# Mutating an antibody Fv against a bacterial DUF1653 domain-containing protein

Target sequence: MSMKTGLYRHYKGKDYFVFQIAHHSETHEPLVVYRCLYGDYSWWVRPMDMFTESVELAGESIARFRFVRELDEQEIRQYAAPAVGDGALE

Starting heavy chain (HC) and light chain (LC) variable domains, each numbered sequentially: VH: EVQLVQSGAEVKKPGASVKVSCKASGYTFTSSAMHWVRQAPGQGLEWIGGINAYFRKTFYRRKFQGRVTMTADTSTSTVYMELSSLRSEDTAVYYCARNKHGHNFIAYWGQGTLVTVSS VL: DVQVTQSPSSLSASVGDRVTITCRSSESVDDNDHINILSWYLHKPGKAPQLLIYEISNRASGVPDRFSGSGSGTDFTLTISSLQPEDFATYYCQQTDGDDSTFGQGTKVEIK

Predicted starting complex, target first:
């Protein structure tokens, strides 16, 4: 299974930027690297199978994260910007 | 250490506006949201809204939509909250509050600014 | 708007008592998808609020281990295992989805 990078929407209405697919260094499992586009814009990693899964709501199977569109170059520069802080990452 | 220092107490008449400042120091990042929370006498904490200065996004509680404006000056690390059409019910201590970097929970609070609305 | 209701609104207790405060949110808290996060704060008159518990059960730095948080779904609890003199304050739970936030109405813990 392959995924597009770009804008995704969670079934509860929140948006996420899928930046890249990485691979776990020991297991080689594909991992989705993504960012919340709300709140504090936190970065997360999730196994691809879990990111692409469906959920059951009201008798319907719907995507947990639905692909919306690719992002343009300006949006990618904005949303992929590295953390800026006191120099220490946590 | 992160410090949030707010502007001084204000006394206003009904119908006026107030602008409270919150200067952040002890950090160099811009991606964390700054929130404003108030407490009226005898009442609990009430979230007003927030701003993410880097992404230039504001979020306001519906009750305050149309009366509140939040802005930021990243060159001075200062966030502002302006509340217009003041009423006596707006008398409160107003706090700025900031998330822990990379998280959605408030970790740092300003000292509070008393705004008194009276005729 | 999300509704957040604390119980009780106030209580009287003695030093050494175990105190339990509950918080109910109208929307389920689900940390796995980073949506709907729950925290607890302490607030004393004349001072800024102070973070006690973040993300349901994690103590903030410097918070004594007599404070603990628990819960899931819509129902959450703050427990003070042995109340100390400095713990007489008002306690708030807070639910947030990152862009909107709701505090409970508060629970005042007073000396008996």
């Amino acid at each position: 299974m392959s995924m597009k990078t770009g804008l995704y929407r969670h079934y509860k209405g929140k948006d996420y930027f899928v930046f890249q697919i990485a691979h776990h260094s020991e297991t080689h499992e594909p991992l989705v690297v993504y960012r919340c586009l709300y709140g504090d814009y936190s970065w997360w990693v999730r196994p691809m199978d879990m990111f692409t899964e469906s959920v059951e709501l009201a008798g319907e199977s719907i995507a947990r994260f639905r692909f919306v569109r690719e992002l343009d170059e300006q949006e990618i520069r904005q949303y992929a910007a590295p953390a800026v802080g006191d120099g220490a990452l946590e | 250490e992160v410090q949030l220092v707010q502007s001084g107490a204000e006394v206003k008449k009904p119908g006026a506006s107030v602008k409270v400042s919150c200067k952040a120091s002890g950090y160099t990042f811009t991606s964390s949201a700054m929130h404003w929370v108030r407490q009226a006498p005898g009442q609990g904490l009430e979230w007003i809204g927030g701003i993410n200065a880097y992404f230039r996004k504001t979020f306001y509680r519906r009750k305050f939509q149309g009366r509140v404006t939040m802005t930021a000056d990243t060159s001075t690390s200062t966030v502002y909250m302006e509340l217009s059409s003041l009423r006596s019910e707006d008398t409160a201590v107003y706090y700025c509050a900031r998330n822990k970097h990379g998280h959605n929970f408030i970790a740092y609070w300003g000292q509070g600014t008393l705004v008194t609305v009276s005729s | 708007d999300v509704q957040v209701t604390q119980s009780p609104s106030s209580l009287s207790a003695s030093v050494g008592d175990r105190v339990t405060i509950t918080c109910r949110s109208s929307e389920s808290v689900d940390d796995n998808d980073h949506i709907n996060i729950l925290s607890w704060y302490l607030h004393k008159p004349g001072k800024a609020p102070q973070l006690l518990i973040y993300e349901i059960s994690n103590r903030a730095s410097g918070v004594p281990d007599r404070f603990s948080g628990s819960g899931s779904g819509t129902d959450f609890t703050l427990t003070i295992s042995s109340l100390q003199p400095e713990d007489f304050a008002t306690y708030y739970c807070q639910q947030t989805d990152g862009d909107d936030s709701t505090f409970g109405q508060g629970t005042k813990v007073e000396i008996k």

All structures and outcomes here come from computation rather than experiment.

## HC N52→Y + F55→L + N99→H

Do these mutations make the starting design a better binder?

Result: No, it is predicted to be worse.

HC Y52 adds hydrogen bonds to the target backbone at G39 and D40. However, HC L55 loses the phenylalanine's contacts with target Y41 and Y79, and HC H99 gives up a hydrogen bond to target D40. These losses may outweigh the gain, and the starting design remains the baseline.

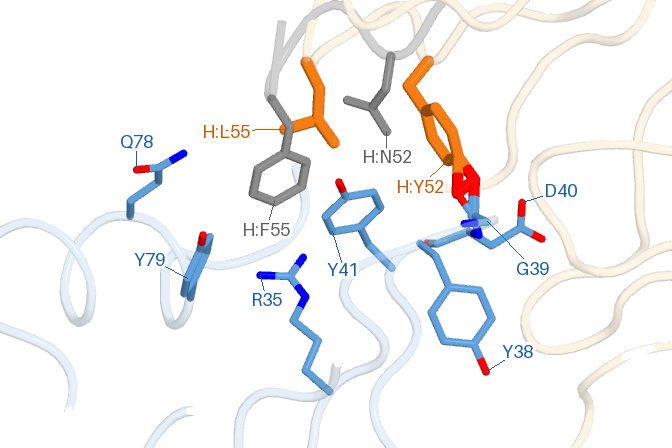
HC N52→Y + F55→L near target G39, D40, Y41 and Y79, with old side chains gray, new ones orange and target residues blue. Each close-up shows one of several predicted models, with close polar atoms joined by dashes; the description keeps to bonds found in a majority of the models.

## HC K57→H + LC N32→L

Weaker or stronger: the variant with this pair?

Result: Stronger, by prediction.

HC K57 only grazes target Y41, whereas histidine rests against target Y38 and Y41, plausibly because a ring suits these tyrosines. LC position 32 bonds to target R46 through its backbone either way. Both mutations enter the baseline.

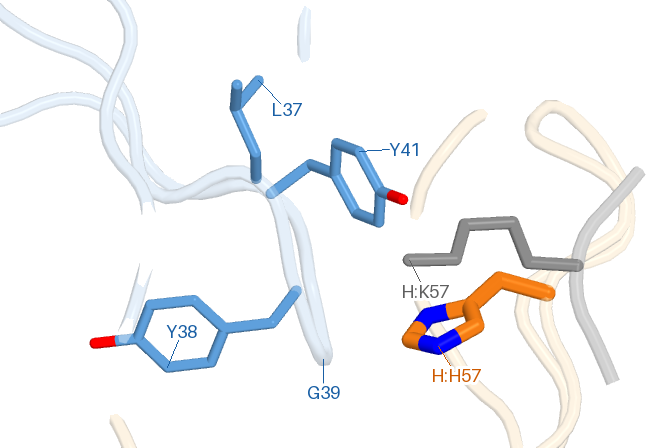
HC K57→H beside target Y38 and Y41.

## HC S32→H

How would you characterise this mutation's effect?

Result: Improved binding in the model.

In the first HC loop, serine hardly reaches target D40, while the larger histidine lies against it. Filling that space may explain the gain, although HC N99 loses its hydrogen bond to the same aspartate. The mutation is kept.

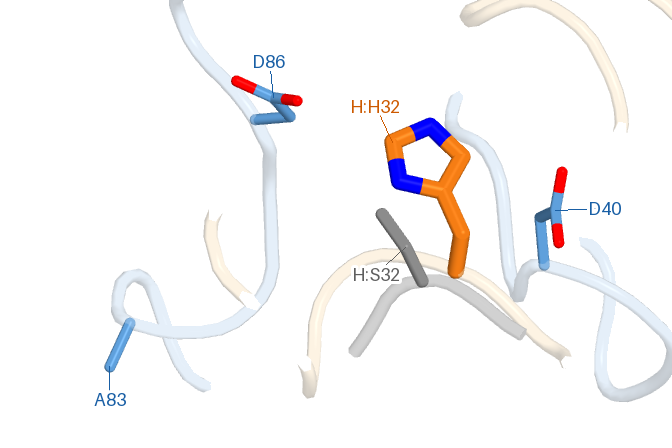
HC S32→H near target D40, A83 and D86.

## HC T28→R + LC D97→Y

How would binding shift with these two mutations?

Result: It is predicted to stay about level.

HC R28 reaches target V84, where threonine has no lasting contact. LC Y97 trades a salt bridge with target K14 for packing and a backbone hydrogen bond at target K12. Gains and losses may cancel, and the baseline stays.

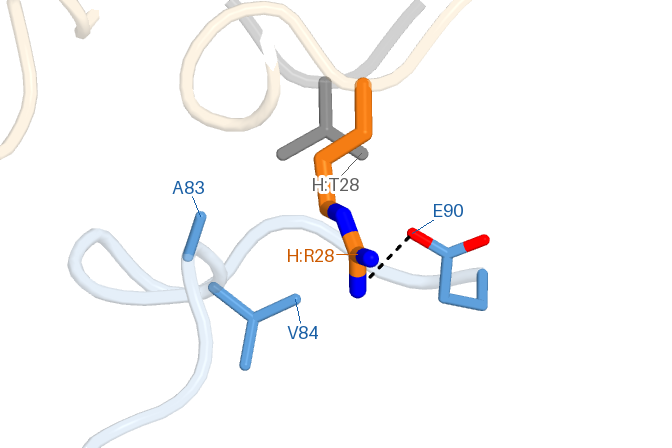
HC T28→R near target A83, V84 and E90.

## LC L32→N + D33→E

Any binding penalty from this pair?

Result: Essentially none is predicted, and no bonus either.

LC N32 keeps the backbone bond to target R46. LC E33 preserves the aspartate's hydrogen bond to target H10 and salt bridge to target R64, but loses the bridge to R46, which therefore seems dispensable. The variant is set aside.

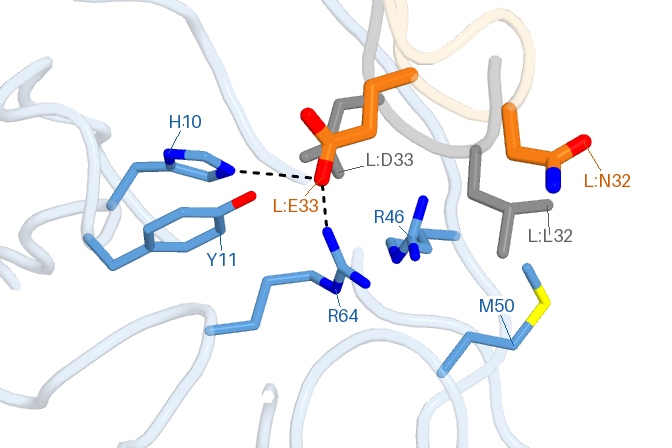
LC L32→N + D33→E near target H10, R46 and R64.

## HC Y108→F

In short, what is this mutation's expected effect on binding?

Result: It is expected to have little effect.

Removing the hydroxyl in this third-loop residue removes a hydrogen bond to target E90, while the ring stays in contact. That bond apparently adds little. The baseline keeps tyrosine.

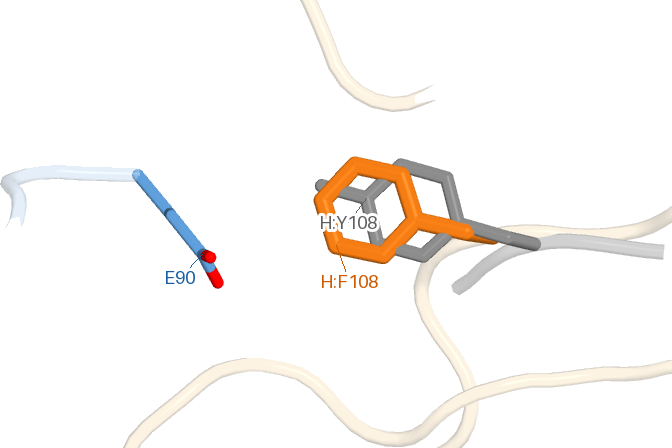
HC Y108→F beside target E90.

## HC K100→R + LC D33→F

Does this pair make a better binder?

Result: No, it is predicted to be much the same.

HC R100 meets target E90 just as lysine does. LC F33 surrenders salt bridges with target R46 and R64 but nestles among those arginines and target M50, F51 and F65. Nonpolar contact may compensate for the lost charge pairing. Neither mutation is kept.

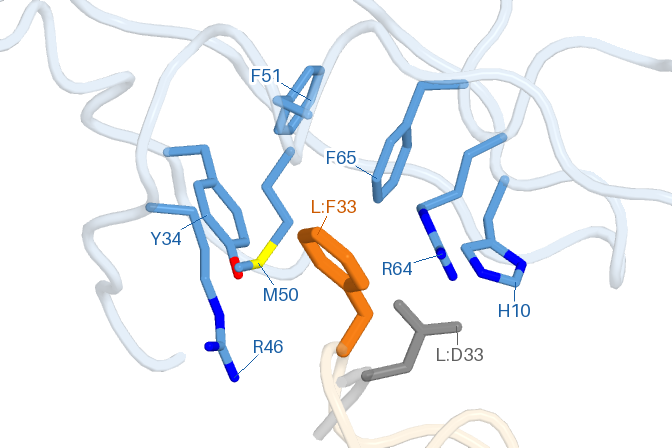
LC D33→F among target R46, M50, F51, R64 and F65.

## LC L32→N + N36→D + D97→F

Weaker or stronger: the variant with these three?

Result: Stronger, as modelled.

LC D36 turns a glancing contact with target K12 into a salt bridge. LC F97 loses the bridge to target K14 but lies against both lysines, whose long hydrocarbon stems can suit an aromatic ring. LC N32 retains the backbone bond to target R46. No single mutation can take the credit, and all three join the baseline.

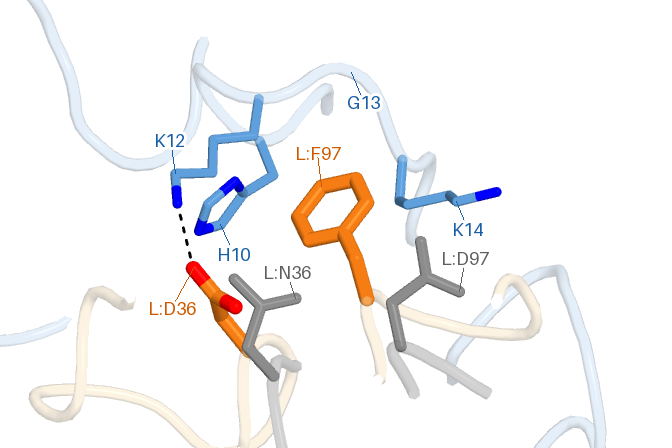
LC N36→D + D97→F beside target K12 and K14.

## HC Y54→R + K100→N

How would you describe this pair's outcome?

Result: Roughly unchanged predicted binding.

HC Y54 only skims target A81. Arginine there hydrogen-bonds to the target backbone at A81 and P82, but approaches target R35, where repulsion may offset the gain. HC N100 loses a faint contact with target E90. The baseline stands.

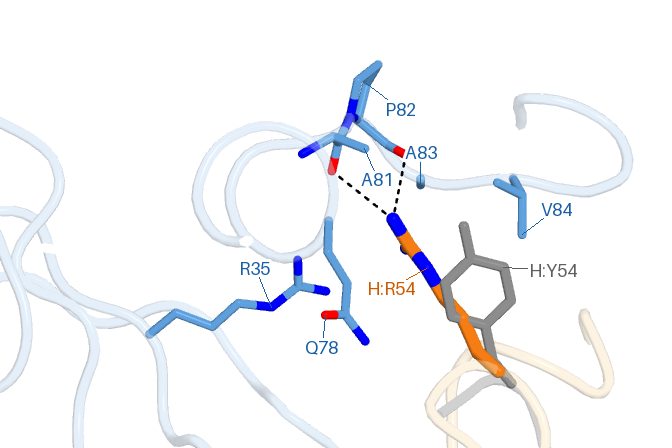
HC Y54→R near target R35, A81 and P82.

## HC Y27→F + S31→K + R98→G

How would binding shift with this trio?

Result: It is predicted to weaken.

HC G98 has no side chain to maintain the salt bridge with target E90, and HC F27 loses a marginal contact there. HC K31 reaches target A83, while contacts around target D40 rearrange. The lost bridge is a plausible cause, though not isolated. The variant is dropped.

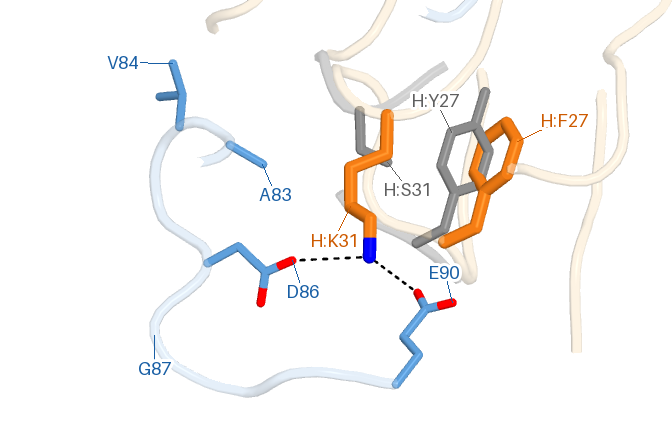
HC Y27→F + S31→K near target A83, V84 and E90.

## HC S31→G + HC A33→K + LC F97→Y

Any binding penalty from these mutations?

Result: Yes, a large predicted penalty.

LC Y97 loses the close fit against target K12 and K14, perhaps because its hydroxyl is poorly accommodated. HC G31 remains peripheral and HC K33 keeps alanine's contacts with target G39 and D40, but HC H32 and HC F59 lose theirs, possibly through crowding. The baseline is retained.

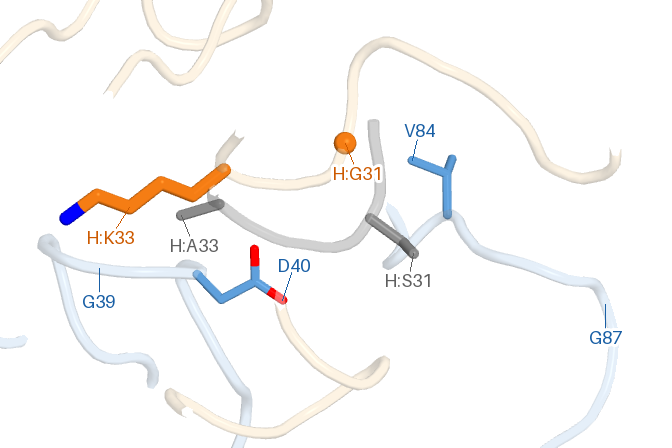
HC S31→G + A33→K near target G39, D40 and V84.

## HC H57→F + LC D36→L + LC F97→M

Briefly, what should this combination do to binding?

Result: It is expected to diminish binding greatly.

HC F57 leaves target Y38 and Y41, suggesting that not every ring fits there. Uncharged LC L36 cannot form the salt bridge to target K12, and LC M97 covers that lysine but not target K14. With several losses at once, blame cannot be assigned. None is kept.

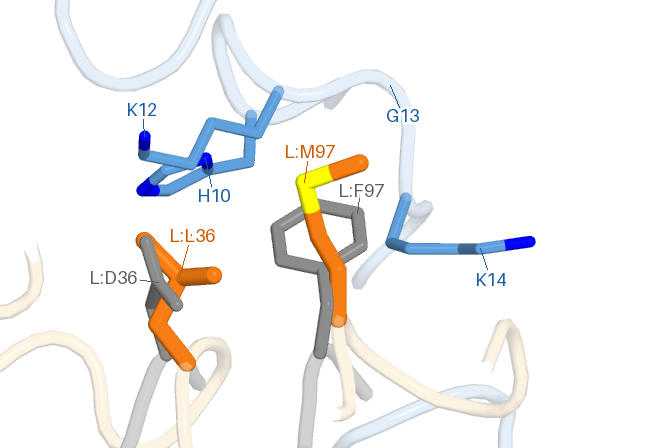
LC D36→L + F97→M beside target K12 and K14.

## LC G98→D

Does this mutation improve the binder?

Result: No, the prediction is worse.

Aspartate makes fuller contact with target Y38 than glycine does, but HC A33 and LC D99 stop nestling against target G39, and HC H57 leaves target Y41. A side chain here probably disturbs the surrounding fit. Glycine stays.

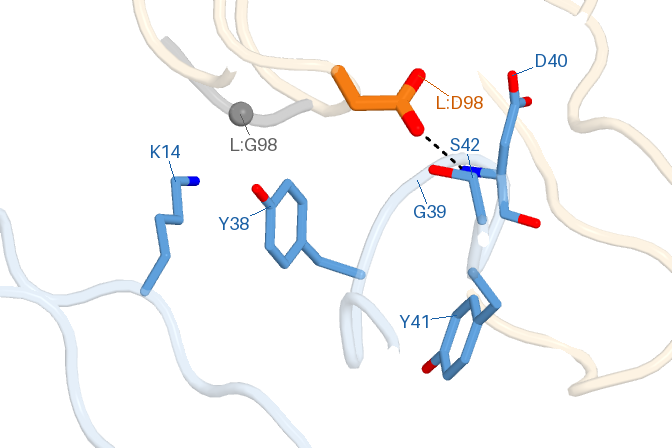
LC G98→D near target Y38, G39 and Y41.

## HC H57→L + LC F97→D

Weaker or stronger: the variant carrying both?

Result: Much weaker, by prediction.

HC L57 holds target Y41 but loses Y38. LC D97 regains the salt bridge to target K14 while abandoning K12, and other contacts around target G39 fall away. The restored charge pair seems unable to repay these losses, so the baseline holds.

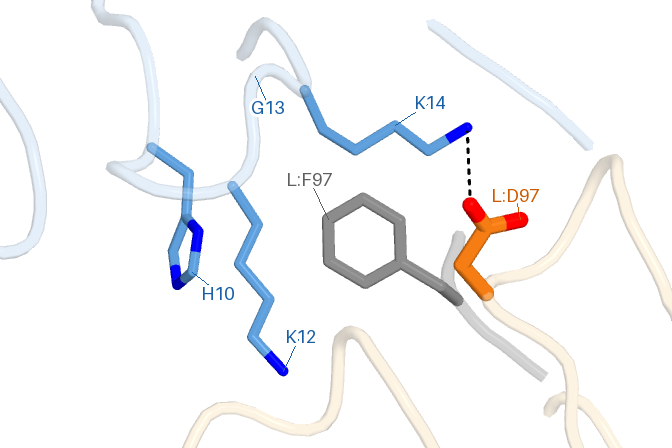
LC F97→D beside target K12 and K14.

## HC H32→D + LC N32→D + LC F97→D

How would you characterise binding with these aspartates?

Result: Severely impaired in the model.

HC D32 replaces histidine's contact with a negative charge beside target D40, which likely repels it. LC D97 again exchanges contact with target K12 for a bridge to K14, while LC D32 keeps the backbone bond to target R46. The variant is discarded.

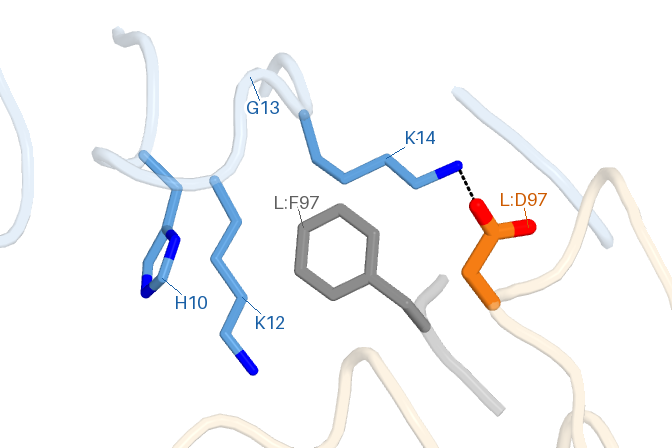
LC F97→D near target H10, K12 and K14.

## LC D99→N

How would binding shift with this mutation?

Result: It is predicted to weaken sharply.

Asparagine is similar in size to aspartate but neutral. The salt bridge to target K14, the contact with target Y38 and the hydrogen bond to the target G39 backbone all vanish, leaving only packing against G39. Since the mutation comes alone, this charge appears to be an anchor. Aspartate stays.

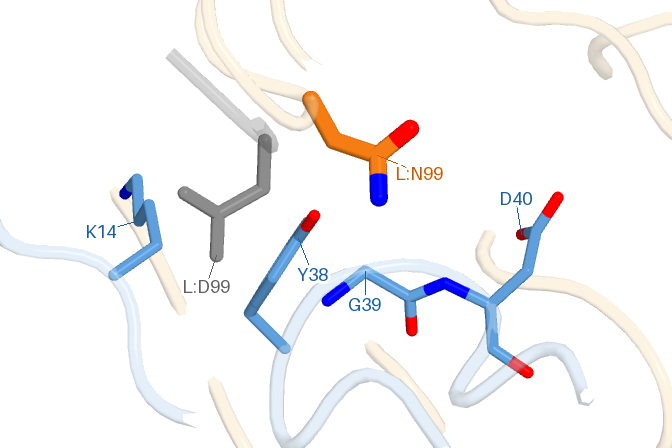
LC D99→N near target K14, Y38 and G39.

## The resulting design

The best design carries HC S32→H + K57→H and LC N36→D + D97→F, and is predicted to bind far better than the start.

Final sequence: VH: EVQLVQSGAEVKKPGASVKVSCKASGYTFTSHAMHWVRQAPGQGLEWIGGINAYFRHTFYRRKFQGRVTMTADTSTSTVYMELSSLRSEDTAVYYCARNKHGHNFIAYWGQGTLVTVSS VL: DVQVTQSPSSLSASVGDRVTITCRSSESVDDNDHIDILSWYLHKPGKAPQLLIYEISNRASGVPDRFSGSGSGTDFTLTISSLQPEDFATYYCQQTFGDDSTFGQGTKVEIK

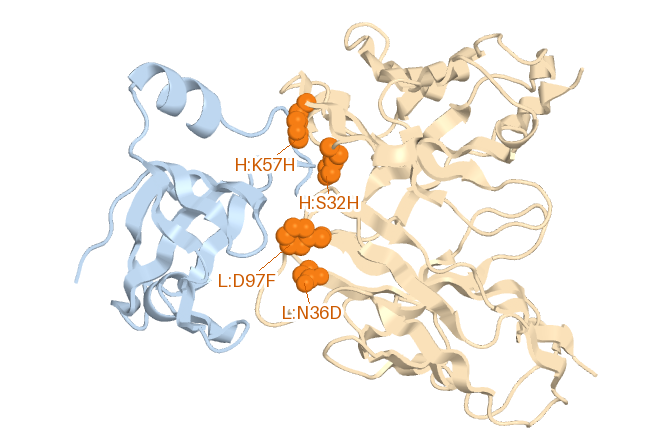
The final complex, with the target pale blue, the binder pale orange and side chains that differ from the start as orange spheres.

## What this target wants

At target K12 and K14, the predictions favor acids combined with a nonpolar ring: LC D36 and D99 supply salt bridges, while LC F97 lies against both lysines. The evidence is clearest for LC D99.

Along target Y38 to Y41, they favor histidines at HC 32 and 57, aromatic HC F55, and compact residues at HC 33 and LC 98. HC R98 supplies a positive partner for target E90. LC 32 and 33 appear more tolerant, the former probably because it binds through its backbone.

The predictions argue against neutralising LC D99 or placing aspartate at LC 98. Less certainly, since these changes come in groups, they also disfavor an acid beside target D40, a long side chain at HC 33, and giving up HC H57, HC R98 or LC F97.